# Nanobody design against a DUF3775 domain-containing protein

The target is a DUF3775 domain-containing protein from Hyphomicrobiales.

Target sequence: MTIRDESPVELNISVSTVHEIILHARAYDVKVAPGVGAEGSNPIDDDEMRILESRRDDYTGPELRAVINGLNDSEAVDLIALAWIGRGDFDRASFEEARALAVDRHGDKNADYLMGMPLLGDYLEEGLAELGHPVSEEGE

Starting nanobody, numbered sequentially along the chain: QVQLVESGGGLVQPRGSLRLSCAASGFTDDIIFMSWYRQAPGKEREMVSTIVVELGITNYSDSVKGRFTISRDNAKNTVYLHMNSLKPEDTAVYYCNAETGYGNPWGQGTQVTVSS

This is the structural model for those sequences.
């Protein structure tokens, strides 16, 4: 009857690889922040939007895409399932069902799919934590 | 491209029931999830229920578990939300949402009002 003594769930993708993807995803999210071109900045200033898109095209977007596209099938499946758990579509108890759906639904467009998720990095972090792989910032 | 049309909202007494419908049209084979969200005045939109279209797996927020049931009619590309034991705090605009991997269209919303 342990409070939090659930063993970390074994993943086919290394936690360090997921953390790398989280960092790239958060950098990418900042460049294309929710409400792109409408929120908090001058909406008339197309030059600012072009600059943001240019920086995204220059390295954050291509880097994120390259890391995702470099994953093998089992790694991509688990990355997708992690994002779904962090978003709340599945939880720890249904992880194997998420994995099975990701097997059926993953394909040539994994990067497009994942890069289209606002807050992908936050979802991945929460998914890792749900499965017993929290960020180590707490020094444990 | 997928279009969603909700229906079935209305005014209902406490402990009453309603059935909401969300009809999907367009490229419906691409739909991965269909969900109901709701937004009460002055609050953020919150998930109510979701269904994994291909697998039939359902999830519910804690506030509606045991009272609401999501179901899908594959032949009509329609998702239903059966709402039972309705409470004043269920008053909100209910939105249907679909996730297709390419876009996440929303319906226009249907108002549910639970009067005292």
């Amino acid at each position: 009857m342990t409070i939090r003594d659930e063993s970390p769930v074994e993943l086919n993708i290394s936690v360090s690889t997921v953390h790398e993807i989280i960092l790239h995803a958060r950098a990418y999210d900042v460049k294309v922040a929710p409400g792109v071109g409408a929120e908090g900045s001058n909406p008339i200033d197309d030059d600012e939007m072009r600059i943001l898109e240019s920086r995204r095209d220059d390295y954050t977007g291509p880097e994120l895409r390259a890391v995702i596209n470099g994953l093998n099938d089992s790694e991509a499946v688990d990355l997708i399932a992690l994002a779904w758990i962090g978003r709340g579509d599945f939880d720890r108890a249904s992880f194997e069902e998420a994995r099975a759906l990701a097997v059926d639904r993953h394909g040539d467009k994994n990067a497009d799919y994942l890069m289209g998720m606002p807050l992908l990095g936050d979802y991945l972090e929460e998914g890792l934590a749900e499965l017993g792989h929290p960020v180590s910032e707490e020094g444990e | 491209q997928v279009q969603l049309v909700e229906s079935g909202g209305g005014l209902v007494q406490p402990r009453g029931s309603l059935r909401l419908s969300c009809a999907a049209s367009g490229f419906t084979d691409d739909i991965i999830f269909m969900s109901w969200y709701r937004q009460a005045p002055g609050k953020e939109r919150e998930m109510v229920s979701t269904i994994v279209v291909e697998l039939g797996i359902t999830n519910y927020s804690d506030s509606v578990k045991g009272r609401f049931t999501i179901s899908r009619d594959n032949a009509k590309n329609t998702v239903y939300l059966h709402m039972n034991s309705l409470k004043p705090e269920d008053t909100a605009v209910y939105y249907c949402n679909a996730e297709t991997g390419y876009g996440n269209p929303w319906g226009q919303g249907t108002q549910v009002t639970v009067s005292s």

None of these binders was made or tested; all structures and binding effects are predictions.

## Glutamate 54 to glutamine, isoleucine 57 to arginine

Q: How do these swaps in the binder's CDR2 loop fare?

A: The variant scores far above the start, which has no reliable pose, and becomes the current lead. Gln54 rests against target Leu101 and hydrogen-bonds to Arg105. Binder Arg57 lies on target Phe90, hydrogen-bonds to Ser94 and forms salt bridges with Asp91 and Glu97, suggesting that positive charge suits this acidic patch.

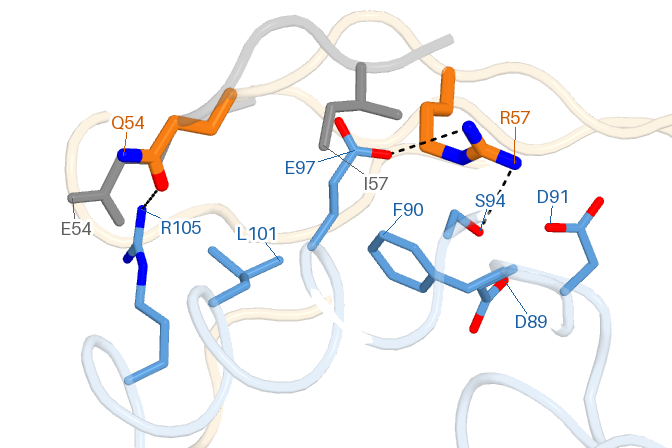
Glutamate 54 to glutamine and isoleucine 57 to arginine near target Asp91, Glu97 and Arg105, with old side chains gray, new ones orange and target residues blue. Dashes in these pictures mark polar contacts in a single prediction; the text goes by what most predictions agree on, which may be fewer bonds.

## Aspartate 29 to glutamate, glutamate 99 to aspartate

Q: What if two acids trade lengths?

A: The predicted loss is large. Position 29 gives up its backbone hydrogen bond to target Arg105. Binder Asp99 still engages target Arg87 and Tyr113, but the pose shifts and CDR2 loses contacts with Phe90 and Arg105.

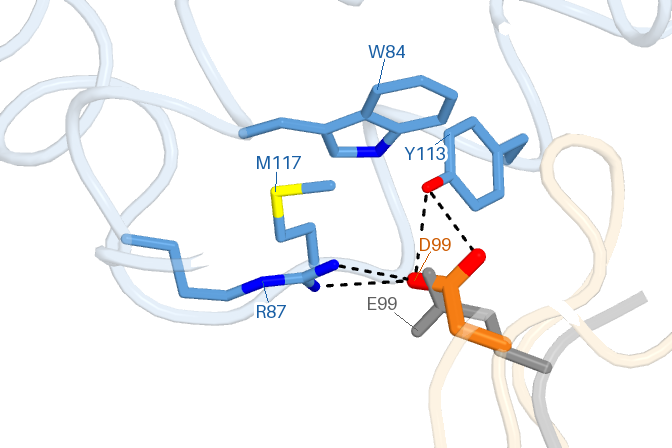
Glutamate 99 to aspartate beside target Arg87 and Tyr113.

## Glutamine 54 to aspartate, arginine 57 to leucine

Q: How does CDR2 take an acid and a leucine?

A: It scores far below the current lead. No dependable pose remains, plausibly because leucine cannot replace the salt bridges of binder Arg57, though Asp54 may contribute.

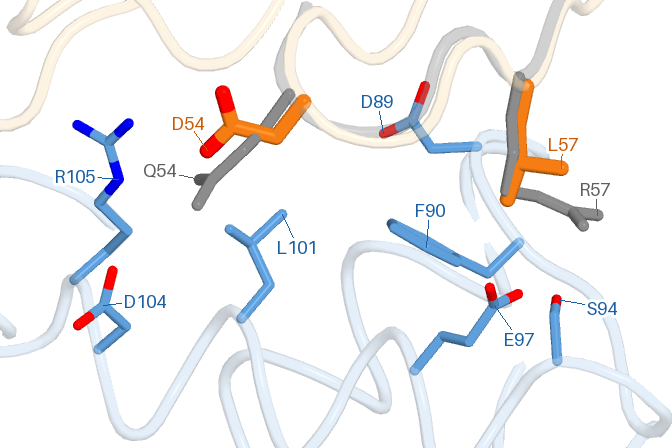
Glutamine 54 to aspartate and arginine 57 to leucine, overlaid on the earlier pose near target Glu97 and Arg105.

## Isoleucine 31 to phenylalanine, valine 52 to serine

Q: What follows from enlarging a CDR1 residue and shrinking one in CDR2?

A: The modelled interface improves, and both swaps carry forward. Phe31 has no lasting contact, and Ser52 trades packing against target Phe90 for a graze of Leu101. The benefit may come from a shifted pose, which brings binder Tyr37 and Met47 against target Arg87, although hydrogen bonds to Arg105 disappear.

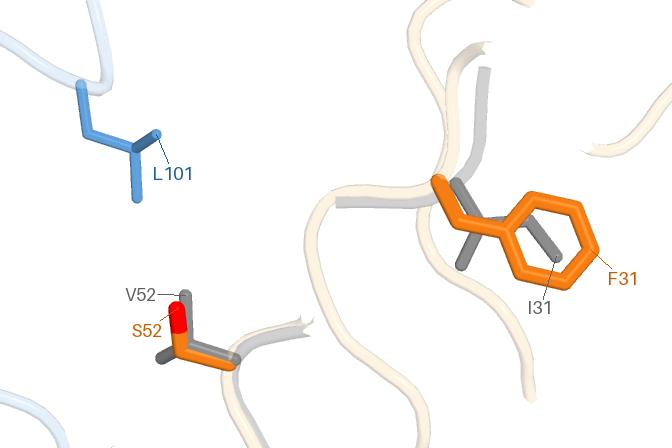
Isoleucine 31 to phenylalanine and valine 52 to serine near target Leu101, with the old binder overlaid on the new pose.

## Phenylalanine 33 to tyrosine, serine 52 to glycine

Q: What if one side chain gains a hydroxyl and another is removed?

A: The pair is expected to hurt badly, leaving no reliable pose. Binder Phe33 lay against target Trp84 and Asp89, where a hydroxyl may not fit; glycine could also loosen CDR2.

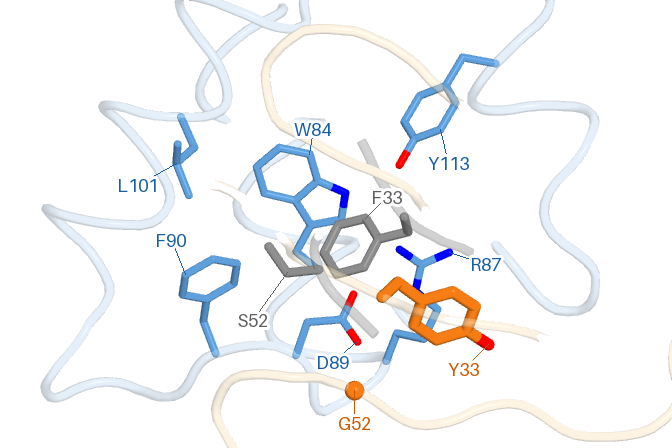
Phenylalanine 33 to tyrosine and serine 52 to glycine near target Trp84, Asp89 and Leu101.

## Aspartate 30 to serine, leucine 55 to phenylalanine

Q: How does losing a charge and adding a ring fare?

A: The modelled interface deteriorates sharply. Position 55 leaves target Phe90 for Glu97 and Leu101, while Ser30 only brushes Arg105. Binder Asn59 also loses its hydrogen bond to target Asp89.

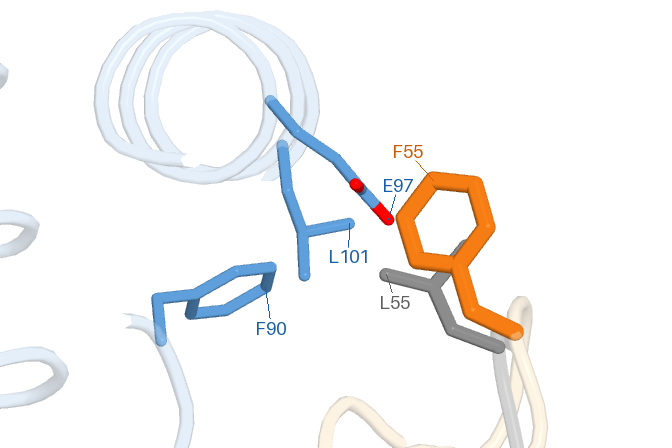
Leucine 55 to phenylalanine among target Phe90, Glu97 and Leu101.

## Leucine 55 to phenylalanine, threonine 100 to alanine

Q: What about the same ring with a CDR3 swap?

A: This too scores far below the current lead. Position 100 skims target Tyr113 either way, while binder Phe55 again leaves target Phe90, making the ring the likelier cause.

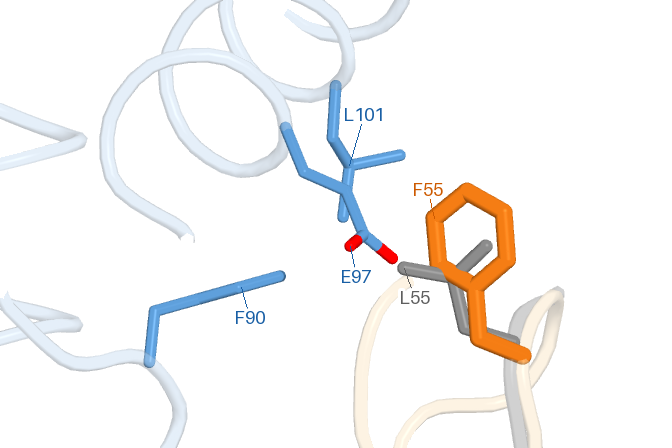
Leucine 55 to phenylalanine beside target Phe90, Glu97 and Leu101.

## Arginine 57 to lysine, glutamate 99 to valine

Q: What happens when one charge is kept and another dropped?

A: A large predicted loss follows, with no trustworthy pose. Valine cannot reproduce binder Glu99's bonds to target Arg87 and Tyr113, and lysine may not match arginine's grip on Asp89, Phe90 and Glu97.

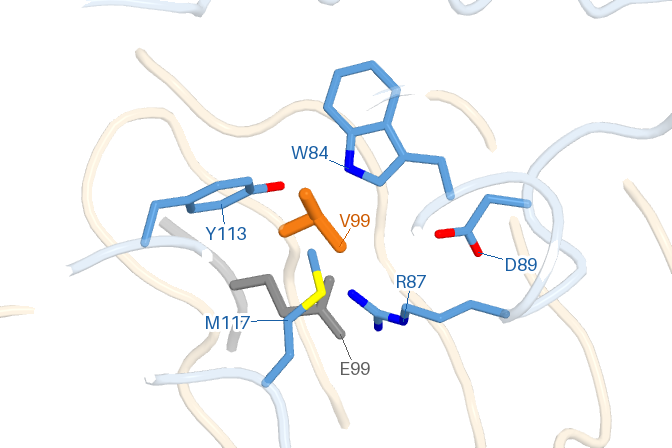
Glutamate 99 to valine near target Arg87 and Tyr113.

## Arginine 57 to proline, glycine 101 to alanine

Q: How do two loop-stiffening swaps fare?

A: They are expected to hurt considerably. Binder Pro57 touches target Asp89 and Phe90 but forfeits the hydrogen bond to Asp89's backbone and the Glu97 salt bridge. Binder Ala101's closer contact with target Arg105 apparently cannot compensate.

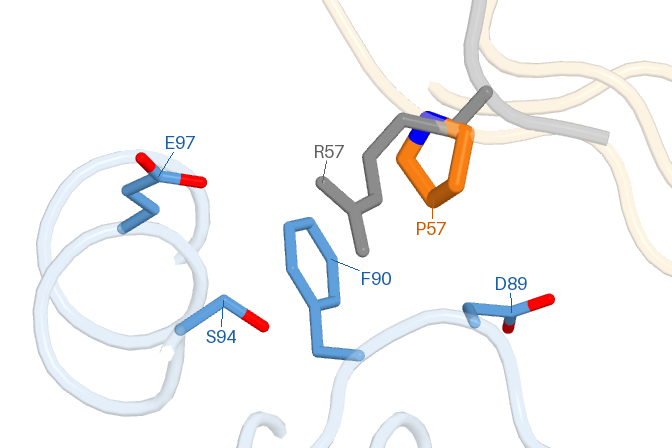
Arginine 57 to proline near target Asp89, Phe90 and Glu97.

## Isoleucine 32 to glutamate, glutamine 54 to asparagine

Q: What do a new acid and a shorter amide do?

A: The variant scores below the current lead. Glu32 keeps contact with target Trp84 and Arg105 and adds Leu101, but forms no salt bridge, so its charge may be poorly accommodated. Position 54 remains marginal.

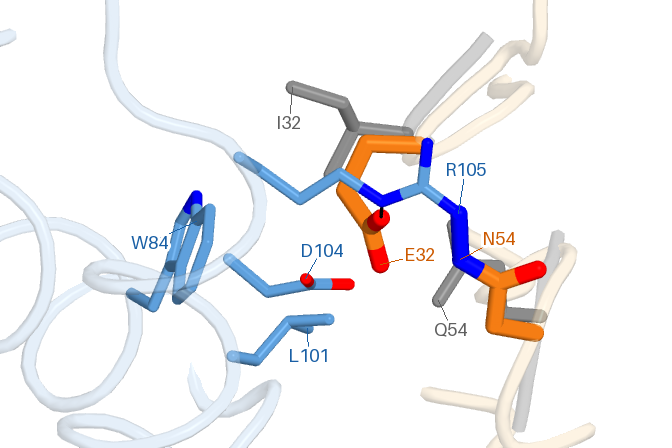
Isoleucine 32 to glutamate and glutamine 54 to asparagine near target Trp84, Leu101 and Arg105.

## Serine 52 to glycine, asparagine 104 to phenylalanine

Q: How does a CDR2 glycine pair with a CDR3 ring?

A: The modelled interface deteriorates greatly. Binder Phe104 reaches target Met117 and Pro118 but sacrifices a hydrogen bond to Tyr113's backbone. Binder Gly52 makes no lasting contact, and nearby Thr50 and Leu55 let go of target Arg87, Asp89 and Phe90.

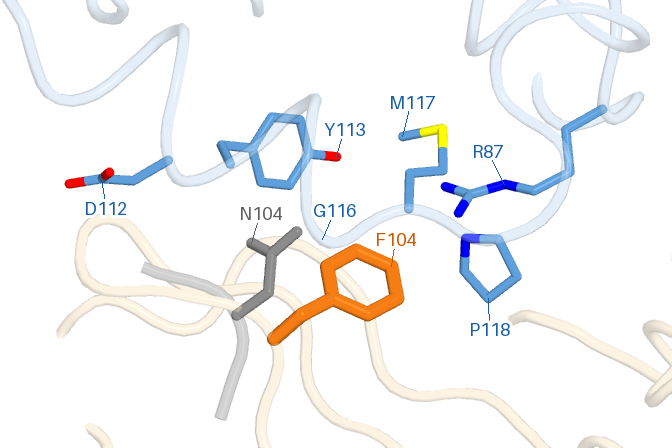
Asparagine 104 to phenylalanine near target Tyr113, Met117 and Pro118.

## Threonine 50 to serine, threonine 100 to aspartate

Q: What comes of replacing two threonines?

A: The predicted loss is large. Binder Ser50 still hydrogen-bonds to target Asp89 but, lacking threonine's methyl, stops packing against Arg87. Binder Asp100 loses a faint touch on target Tyr113. These small changes hardly explain so steep a drop.

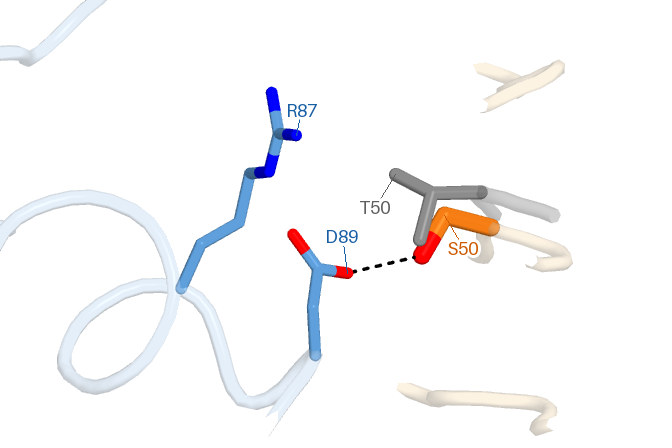
Threonine 50 to serine beside target Arg87 and Asp89.

## Phenylalanine 31 to isoleucine, glycine 101 to phenylalanine

Q: What if CDR1 gives up a ring and CDR3 takes one?

A: A predicted gain makes this the current lead. Where glycine only grazed target Arg105, binder Phe101 nestles among Ile80, Arg105, His106, Lys109, Asn110 and Tyr113, probably filling unused space. The pose shifts: binder Asp29 and Ile31 make backbone hydrogen bonds to Arg105, while binder Tyr37 and Met47 release target Arg87.

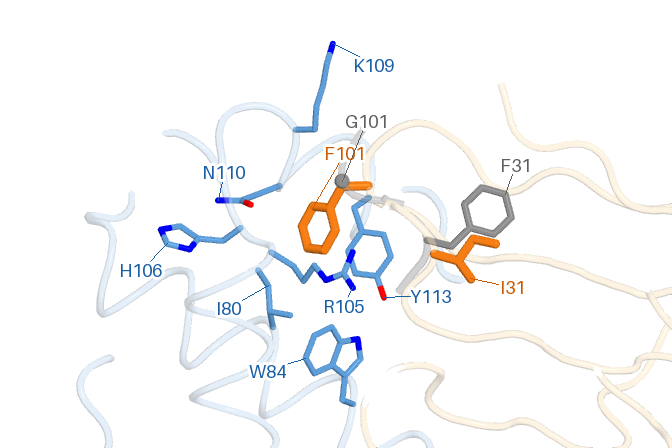
Glycine 101 to phenylalanine and phenylalanine 31 to isoleucine, with target Ile80, Arg105, Lys109 and Tyr113.

## Isoleucine 31 to arginine, glutamate 99 to proline

Q: How do these CDR1 and CDR3 swaps compare?

A: They score far below the current lead. Binder Pro99 still touches target Tyr113 but cannot form the Arg87 salt bridge. The pose moves, and binder residues 30 to 32 lose their hold on target Arg105.

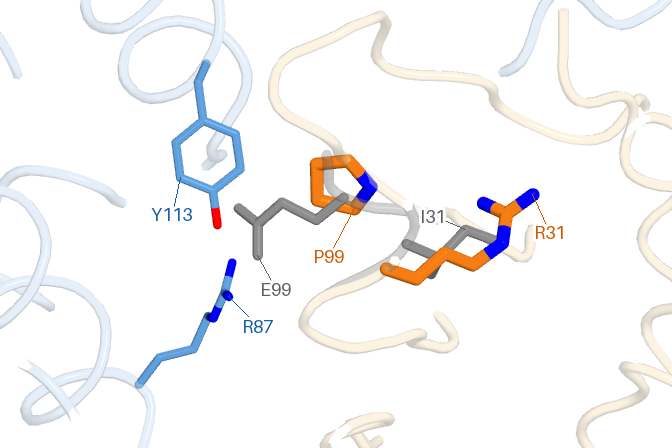
Glutamate 99 to proline and isoleucine 31 to arginine, with target Arg87 and Tyr113 and the old binder overlaid on the new pose.

## Aspartate 29 to glutamate, threonine 100 to leucine

Q: What do two larger side chains bring?

A: They are expected to hurt substantially. Binder Glu29 again lacks the backbone hydrogen bond to target Arg105. Binder Leu100 merely skims target Tyr113, as threonine did, and binder Tyr102 loses contact with target Lys109.

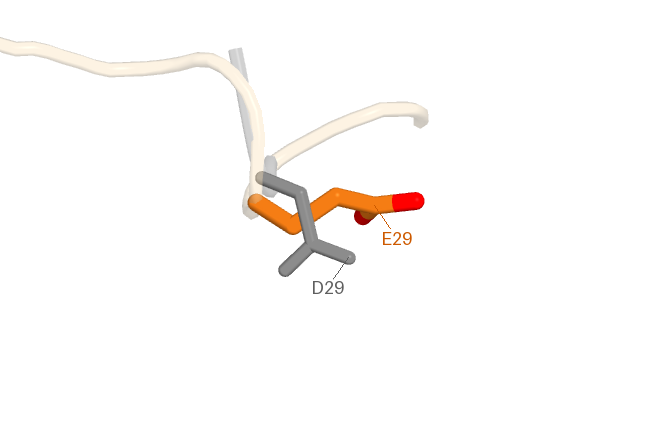
Aspartate 29 to glutamate, with the old binder overlaid on the new pose and no target residue close enough to draw.

## Glutamine 54 to phenylalanine, arginine 57 to asparagine

Q: How does CDR2 fare with a ring and a short amide?

A: The modelled interface deteriorates markedly. Phe54 drops the contact with target Leu101. Binder Asn57, short and neutral, loses the bonds to target Asp91, Ser94 and Glu97 and only grazes Phe90.

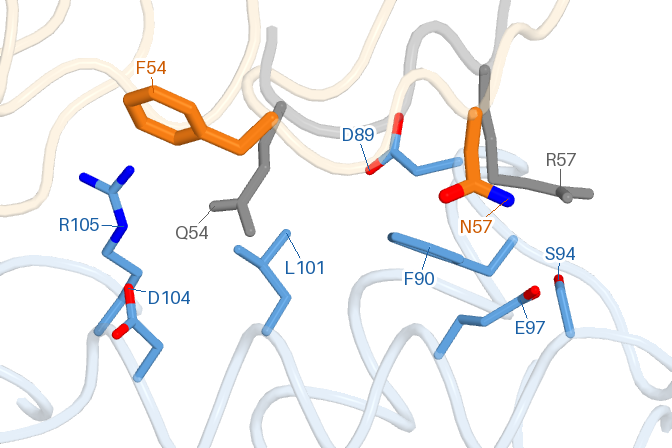
Glutamine 54 to phenylalanine and arginine 57 to asparagine near target Phe90, Glu97 and Leu101.

## Phenylalanine 33 to glutamate, asparagine 59 to histidine

Q: What if an acid replaces a CDR1 ring while CDR2 gains one?

A: The result is a large predicted loss. Binder Glu33 forms a salt bridge with target Arg87, but abandons Trp84 and Phe90 and sits near the like-charged Asp89. The pose shifts, and binder His59 lacks asparagine's contact with target Gly88.

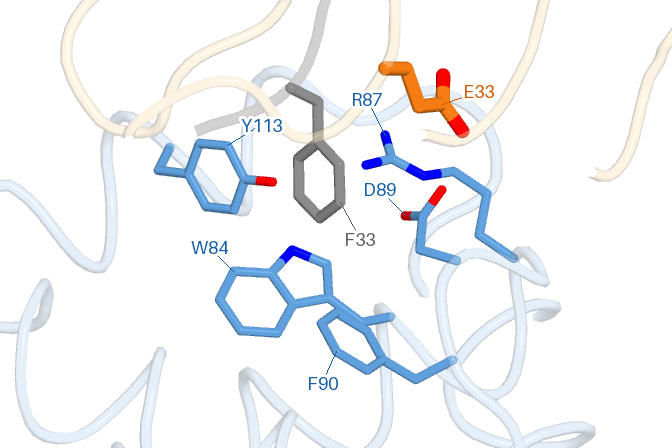
Phenylalanine 33 to glutamate among target Trp84, Arg87, Asp89 and Phe90.

## Methionine 34 to valine, serine 52 to valine

Q: How do two valines fare?

A: The variant scores above the current lead, and both swaps stay. Binder Val52 regains its nonpolar contact with target Phe90, a plausible source of the gain. Position 34 has no steady target contact before or after, though an indirect effect is possible.

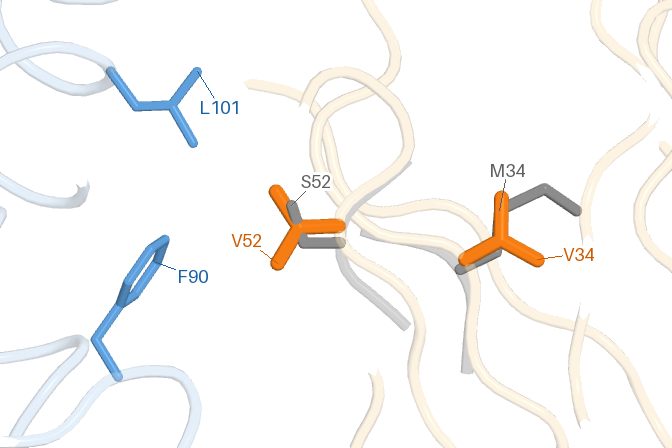
Serine 52 to valine and methionine 34 to valine, with target Phe90 and Leu101.

## The final design

The best design scores far above the start and has a confidently modelled interface. It retains four swaps: methionine 34 to valine, glutamate 54 to glutamine, isoleucine 57 to arginine and glycine 101 to phenylalanine.

Final sequence: QVQLVESGGGLVQPRGSLRLSCAASGFTDDIIFVSWYRQAPGKEREMVSTIVVQLGRTNYSDSVKGRFTISRDNAKNTVYLHMNSLKPEDTAVYYCNAETFYGNPWGQGTQVTVSS

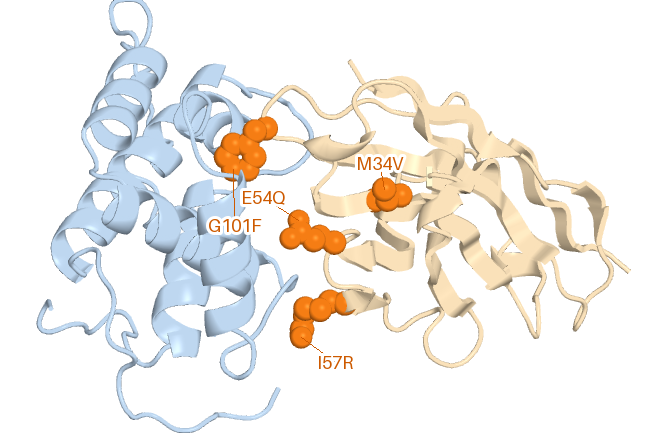
The final complex, with the target pale blue, the binder pale orange and side chains differing from the start as orange spheres.

## What this target wants

Because swaps came in pairs, individual preferences are inferences. The predictions favor two charged anchors on the binder: Arg57 facing target Ser94 and Glu97, and Glu99 facing target Arg87 and Tyr113.

They also favor nonpolar packing: binder Ile32 and Phe33 against target Trp84, binder Phe33, Val52 and Leu55 around target Phe90, and binder Phe101 among target Ile80, His106 and Tyr113. Target Arg105 is held by backbone hydrogen bonds involving binder residues 29 to 31 and a hydrogen bond from binder Gln54.

The predictions disfavor variants that replace either anchor, even with the same charge, or that put glutamate at binder position 29, 32 or 33, tyrosine at 33, glycine at 52 or phenylalanine at 55.